Designing a minibinder for ferrous iron transport protein A

The starting design is an 88-residue minibinder that rests its strands and loops against the target, ferrous iron transport protein A from Gordonia.

Target sequence: MSESAQHTTTSADADGPARIRRSTLDRVHPGHTATVVGISGNAEPHVAHRLAVMGLVRGTEVTVLRAAPLRDPRQYRFRDTSICLRGAQTSLIEVDIDEPAGAAS

Starting design: GMRKVEIIVIVEDPEGFPYKPMVKEVEVSDEFLEDLKKFGILIDENGNPWVKDDQIEIFVNIMAKYEIDEELRKELEKEVEKLKKRLQ

A model of the two together, with the target as the first chain:
């Protein structure tokens, strides 16, 4: 479900169950996992196609393993493989991040 | 002393699109790592070298100087040849 039309930050359920936050893969911290929602409509078609062929499609869980020095590129694991991606590509990959309710960490 | 590190080699296509890294664990000396730094090869926070495609030839020469891992050197020499063909 797209949340572009109407949503509030952490809304009225700040201390309720975990909340899904929409973000991009480049903003996921090392050691964390996110679920791909899709590729940004701003991506050129051939870029979107290559990301999809690599398996970065809706529903794929992606874990950030580590970052190169100076933070780019970063190594990601999904579908029992790992690849390095740069921010130029990962900023185009929309993800859902499962965050704990409230400010747990 | 000798320690184990993972060498991460990144070869990107001409559009800068991501590529599956070549990763290999090797035993290396501190002197080898210092030479890598001297030539601008970056070491991550876990002590692992990250070698970019424009650094592979220099990296191979340093590996030869310290006689490190002939199998990996041969694989990287193939990557150097691929890169030279791509530039032509």
């Amino acid at each position: 479900m797209s949340e572009s039309a109407q949503h509030t930050t952490t809304s009225a359920d700040a201390d309720g169950p975990a909340r899904i936050r929409r973000s991009t893969l480049d903003r996921v911290h090392p050691g964390h996992t996110a679920t791909v929602v899709g590729i940004s409509g701003n991506a050129e078609p051939h870029v979107a196609h290559r990301l999809a062929v690599m398996g970065l499609v809706r529903g794929t869980e992606v874990t950030v393993l580590r970052a190169a020095p100076l933070r780019d590129p970063r190594q990601y694991r999904f579908r029992d493989t790992s690849i390095c991606l740069r921010g130029a590509q990962t900023s185009l990959i929309e993800v859902d991040i499962d965050e704990p309710a409230g400010a747990a960490s | 002393g000798m320690r184990k590190v993972e060498i991460i080699v990144i070869v990107e296509d001409p559009e800068g699109f991501p590529y599956k890294p070549m990763v290999k664990e090797v035993e290396v000396s501190d002197e080898f790592l210092e030479d890598l730094k001297k030539f601008g090869i970056l070491i991550d926070e876990n002590g692992n070298p990250w070698v970019k495609d424009d650094q592979i030839e220099i990296f191979v020469n340093i590996m030869a100087k310290y006689e490190i891992d002939e199998e990996l050197r041969k694989e990287l020499e193939k990557e150097v040849e691929k890169l030279k063909k791509r530039l032509q």

On the binder's first strand, E6 and I8 meet target R66, I10 touches target C84, and E12 forms a salt bridge with target R86. In the following loop, binder D13 and E15 pair with target R50, while binder F17 and P18 together cover a largely nonpolar patch that includes target V47, L51, M54 and L85. Binder P21, on the second strand, lies against target I83 and C84, and binder L42, D44 and W50 gather around target P69.

Every structure and outcome here comes from computer prediction, and nothing is measured in a lab. Each mutant is made from the best design so far, called the baseline, and compared with it. Substitutions are always in the binder.

1. Q: What do P18V in the loop and K24A on the second strand do? A: They are predicted to leave binding about the same, so the baseline stays. Valine touches target C84, where proline touches target M54 and L85, and binder P21 gains contact with target Q75. Position 24 has no lasting partner either way. The gains and losses may simply balance.

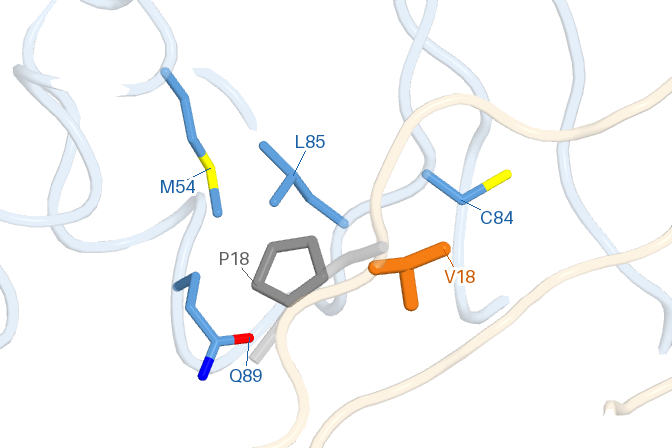
P18V near target M54, C84, L85 and Q89, with the old side chain gray, the new one orange and target residues blue. Each close-up shows one of several predicted models, with close polar atoms joined by dashes; the description keeps to bonds found in a majority of the models.

2. Q: How does the loop respond to E15Q and F17I? A: The pair is predicted to be harmless, with no gain to carry forward. Glutamine gives up a salt bridge to target R50 and a hydrogen bond to target H46. Isoleucine stays against target R50 but trades V47, L51 and M54 for Q89. Neither original side chain appears essential.

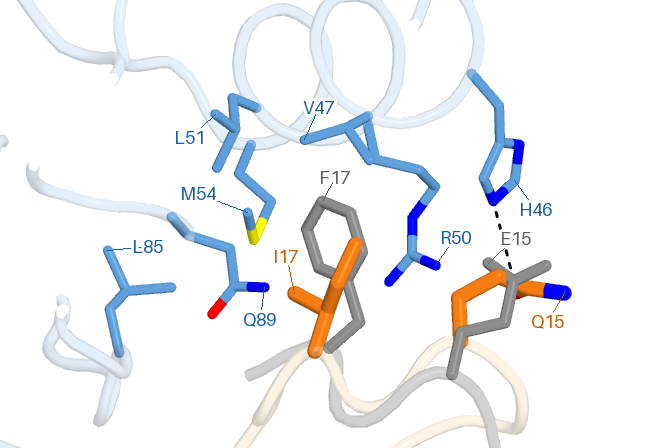
F17I and E15Q among target H46, V47, R50, L51, M54 and Q89.

3. Q: What if P18V comes with D13E instead? A: This mutant is predicted to strengthen binding and becomes the baseline. Valine nestles against target M54, I83 and L85, while binder Y19 gains contact with target P73 and C84, including a hydrogen bond between its backbone and that of C84. This strand pairing may outweigh the losses: binder residues 12 and 13 lose their salt bridges, and binder F17 leaves target M54. D13E is never tried alone, so the credit belongs to the pair.

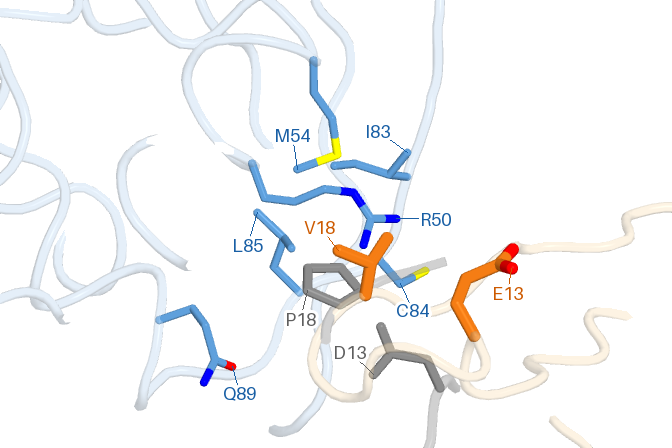
P18V and D13E with target R50, M54, I83, C84 and L85.

4. Q: What happens with Y19E, on the second strand? A: It is predicted to weaken binding and is dropped. Tyrosine lies against target P73, C84 and R86, and hydrogen-bonds to the latter two. With glutamate, the binder cannot be placed reliably. An acid might seem a natural partner for target R86, but it probably cannot replace the ring's broad surface.

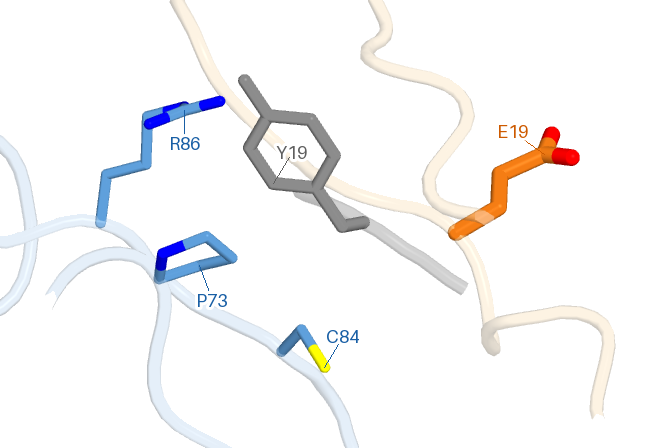
Y19E beside target P73, C84 and R86.

5. Q: How do E15Y, V18M and W50Y fare together? A: They are predicted to be very harmful. In the baseline, binder E15 pairs with target R50, binder V18 sits in the nonpolar patch, and binder W50 spans target R66 through P69. The mutant's position on the target is uncertain. Tyrosine may cover that stretch less well than the larger tryptophan, but any of the substitutions could be responsible.

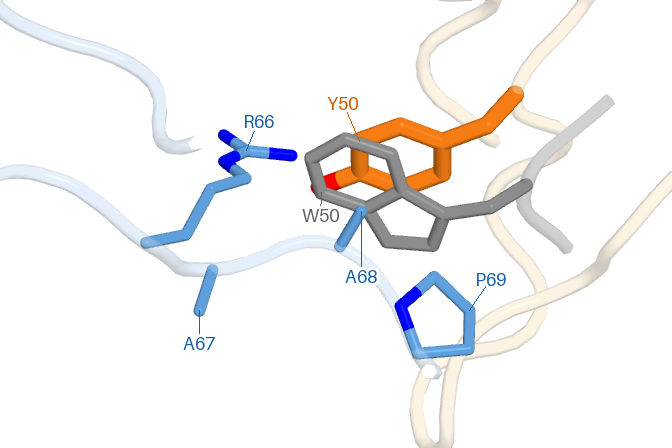
W50Y alongside target R66, A67, A68 and P69.

6. Q: What does the loop substitution N48R do? A: Binding is predicted to weaken, and the baseline stands. Asparagine only grazes target R66, and the mutant has no dependable bound arrangement. Repulsion between the new arginine and the target's is a plausible cause.

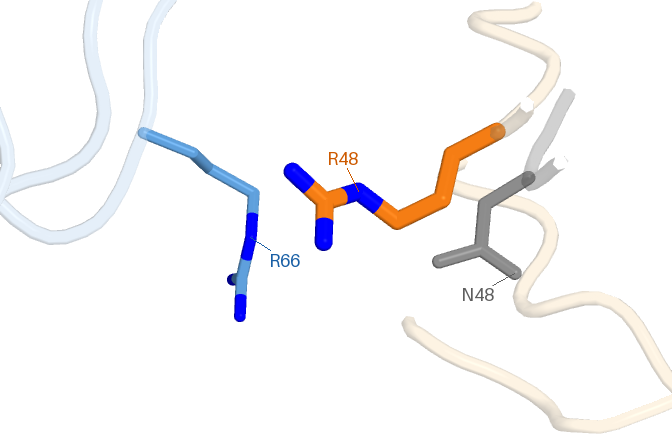
N48R near target R66.

7. Q: What about F17S, Y19M and W50Y? A: The combination is predicted to weaken binding greatly. It removes the rings that meet target V47, R50 and Q89 (from position 17) and target P73, C84 and R86 (from position 19), and shrinks the one beside target P69. No clear placement emerges. Lost aromatic surface is a likely reason, though the blame cannot be divided.

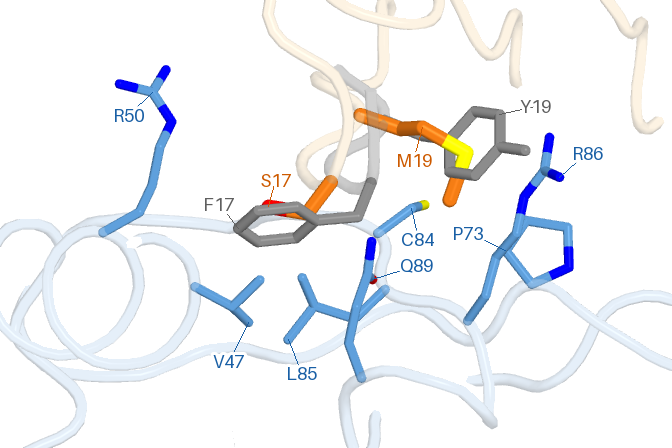
Y19M and F17S with target V47, R50, P73, C84, R86 and Q89.

8. Q: What follows from K20H, on the second strand? A: It is predicted to strengthen binding greatly, and this mutant is the new baseline. Lysine has no steady partner, and histidine only brushes target R50, so the contacts do not explain a gain this large. Removing a positive charge near that arginine may contribute.

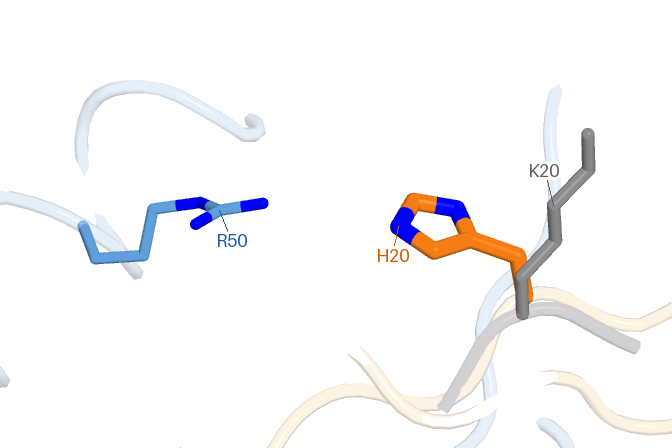
K20H near target R50.

9. Q: How does the design take I8F, G16Q and D44N? A: This set is predicted to be very harmful and is discarded. Beforehand, binder I8 leans on target R66, the glycine backbone hydrogen-bonds to target R86, and binder D44 touches target P69. Afterwards, the modelled complex is too uncertain to read. Added bulk, lost loop flexibility and lost charge are all possible causes.

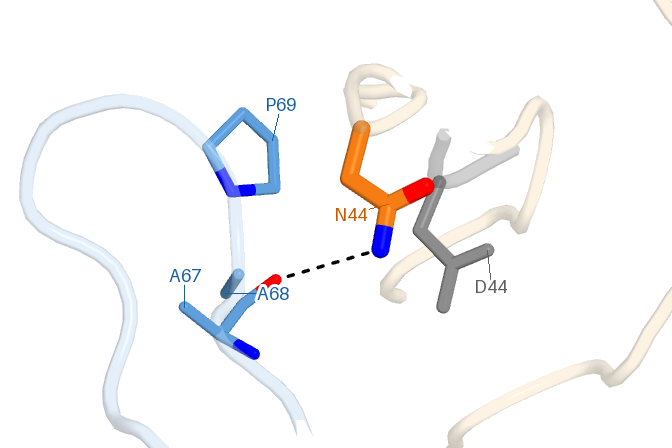
D44N beside target A67, A68 and P69.

10. Q: What is the effect of V18R? A: The substitution is predicted to weaken binding. Arginine keeps valine's contact with target M54 but not with L85. Binder F17 gains target M54, while binder E13 loses the salt bridge it makes to target R50 in this baseline, and binder W50 leaves target C84. A long, charged side chain probably suits this nonpolar patch poorly.

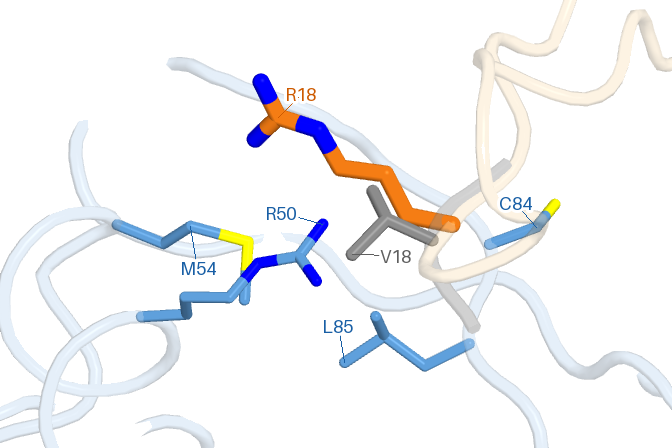
V18R with target R50, M54, C84 and L85.

11. Q: What do E6K and I10L do on the first strand? A: Together they are predicted to be harmful, so the baseline holds. Lysine replaces a salt bridge to target R66 with a close approach of like charges. Leucine keeps target P73 and adds C84, which binder W50 no longer touches. The charge reversal looks like the obvious culprit, but this mutant does not separate the two.

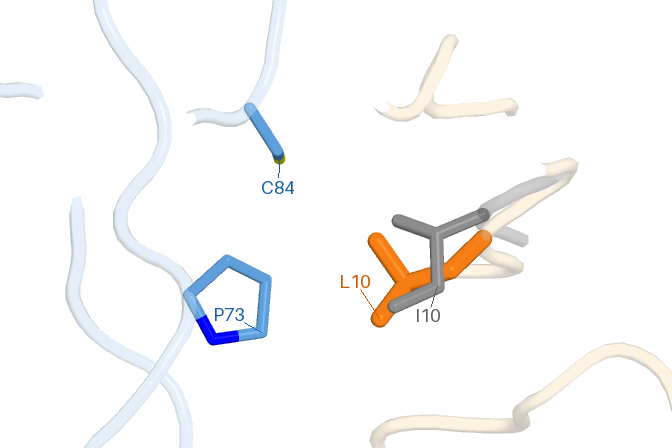
I10L next to target P73 and C84.

12. Q: What happens when the loop takes G16L? A: It is predicted to be harmless but no better, and glycine stays. The hydrogen bond to target R86 survives, presumably because it comes from the backbone, although binder F17 slips off target L51. The loop does not seem to require glycine here.

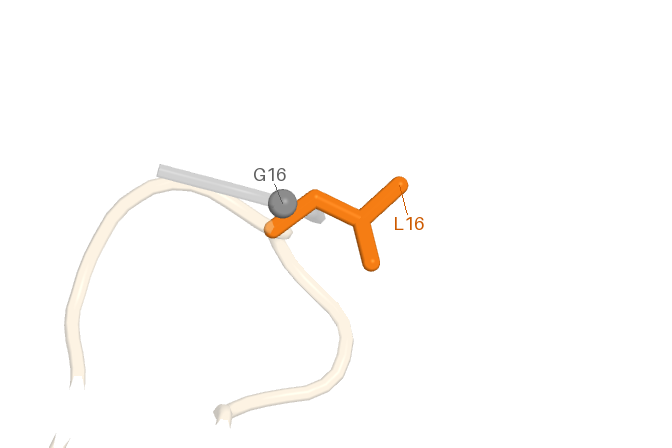
G16L, with no target residue close enough to be drawn.

13. Q: And F17T, one position along? A: Binding is predicted to stay about level, leaving the baseline unchanged. Phenylalanine presses against target V47, R50, L51 and Q89, whereas the smaller threonine only skims these and target C84 and L85. As in mutant 2, the ring appears to matter less than its contacts suggest.

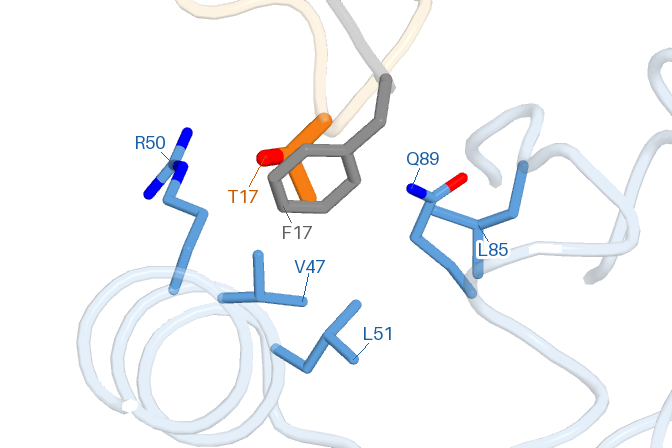
F17T among target V47, R50, L51, L85 and Q89.

14. Q: What comes of reversing a loop charge with E15R? A: It is predicted to be helpful and joins the baseline. By now glutamate makes only glancing contact with target R50, and arginine finds no lasting partner. Binder F17 gains contact with target L85, so the benefit may come from a small shift in the loop. Charge pairing does not explain it.

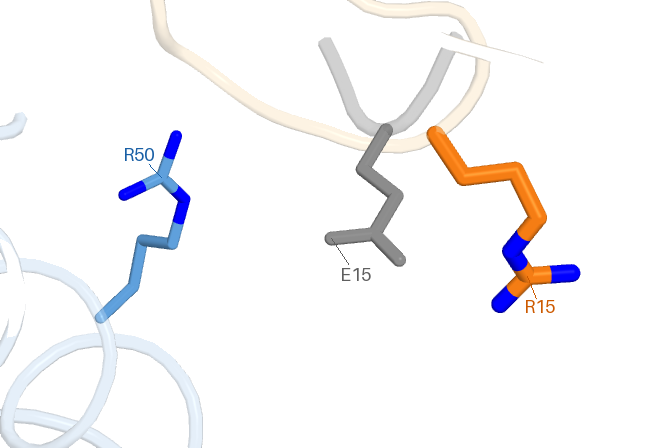
E15R near target R50.

15. Q: How does P21S fare on the second strand? A: It is predicted to weaken binding sharply. Proline fits against target Q75, S82, I83 and C84, while serine offers only a hydrogen bond to target Q75. That bond apparently cannot make up for the ring's close fit, and perhaps for the way it stiffens the backbone.

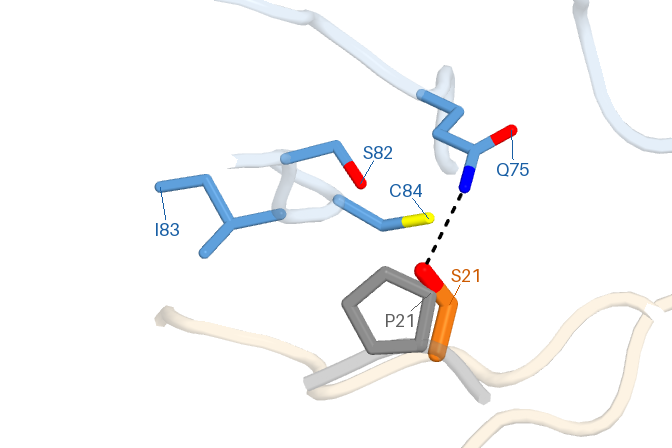
P21S with target Q75, S82, I83 and C84.

16. Q: What about V18P, L42I and E75L? A: They are predicted to be very harmful, and none is kept. In the baseline, binder V18 meets target M54, I83 and L85, binder L42 meets target P69 and L70, and binder E75 sits on a helix without a steady target partner. The mutant cannot be positioned with confidence. Restoring proline may undo the gain of mutant 3, but its effect is not isolated.

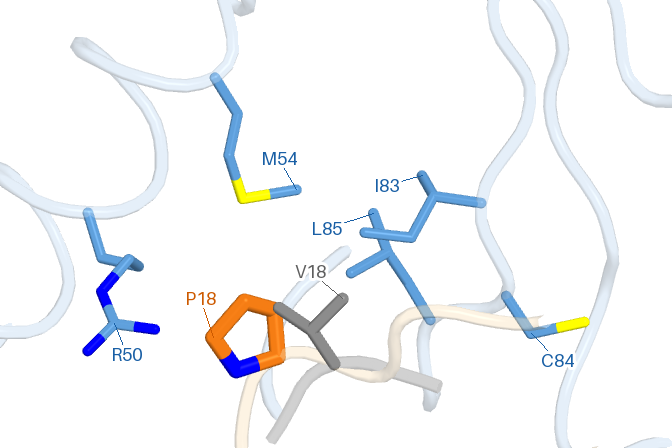
V18P with target R50, M54, I83, C84 and L85.

17. Q: What do I10L, V11I and P21H do together? A: Binding is predicted to weaken greatly. Histidine holds none of proline's contacts, leucine again adds target C84, and position 11 stays out of the interface. Binder V18 shifts from target M54 and I83 to R86, binder F17 picks up target M54, and binder Y19 leaves target P73. Given mutant 15, losing proline is a likely contributor.

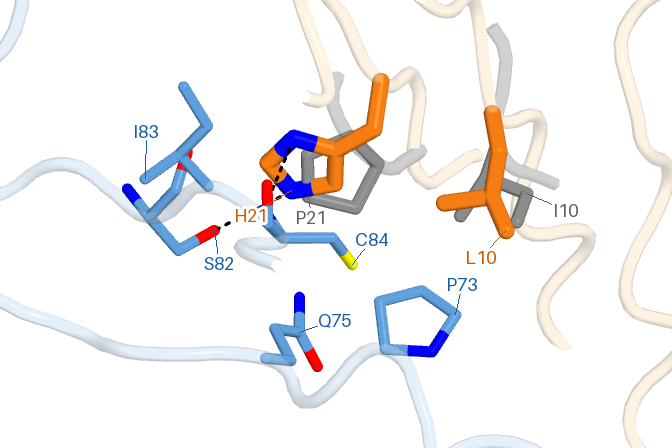
P21H and I10L with target P73, Q75, S82, I83 and C84.

18. Q: How do G1S, E6K and I43A turn out? A: This mutant is predicted to strengthen binding and becomes the baseline. Position 1 stays clear of the target, position 43 still only grazes target P69, and binder D44 loses contact with that proline. Lysine again puts a like charge beside target R66 in place of a salt bridge. These contacts do not explain the gain, but it cautions against blaming E6K alone for mutant 11.

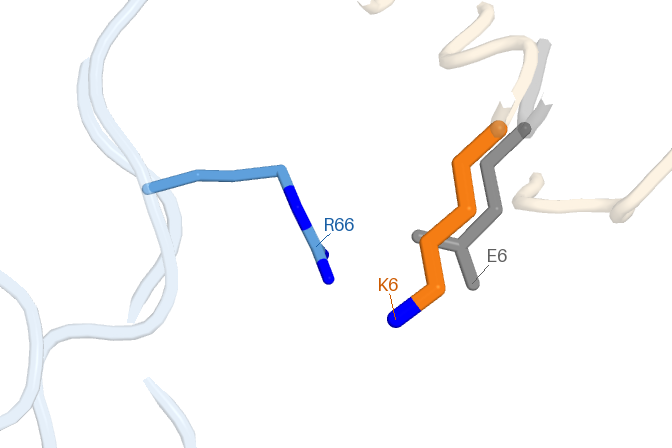
E6K beside target R66.

The best design overall is mutant 18, which carries G1S, E6K, D13E, E15R, P18V, K20H and I43A. It is predicted to bind far better than the starting design, and its interface is modelled with confidence.

Final design: SMRKVKIIVIVEEPRGFVYHPMVKEVEVSDEFLEDLKKFGILADENGNPWVKDDQIEIFVNIMAKYEIDEELRKELEKEVEKLKKRLQ

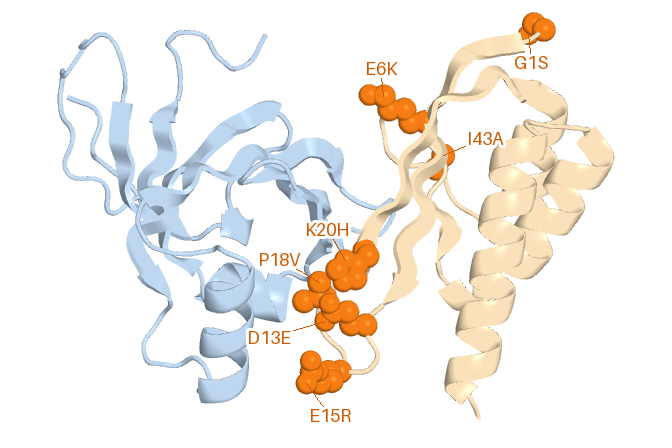
The final complex, with the target pale blue, the binder pale orange and side chains that differ from the start as orange spheres.

The predictions favor a binder whose second strand pairs with the target backbone at C84. On that strand they prefer tyrosine at 19, against target P73 and R86, and proline at 21, against target Q75 and S82 through C84. Between them, histidine is strongly preferred to lysine at 20. Binder position 18 does best with compact, nonpolar valine, in company with E13. Binder W50 and L42 cover target R66 through L70 and, with binder I8 and I10, seem worth keeping, although they are only ever changed in combinations.

The substitutions to avoid, by these predictions, are glutamate at 19, serine at 21, and arginine at 18 or 48. Binder positions 16 and 17 allow more freedom. The starting salt bridges appear to matter less than close packing: even beside target arginines, arginine is favored over glutamate at binder position 15, and lysine can be accommodated at position 6.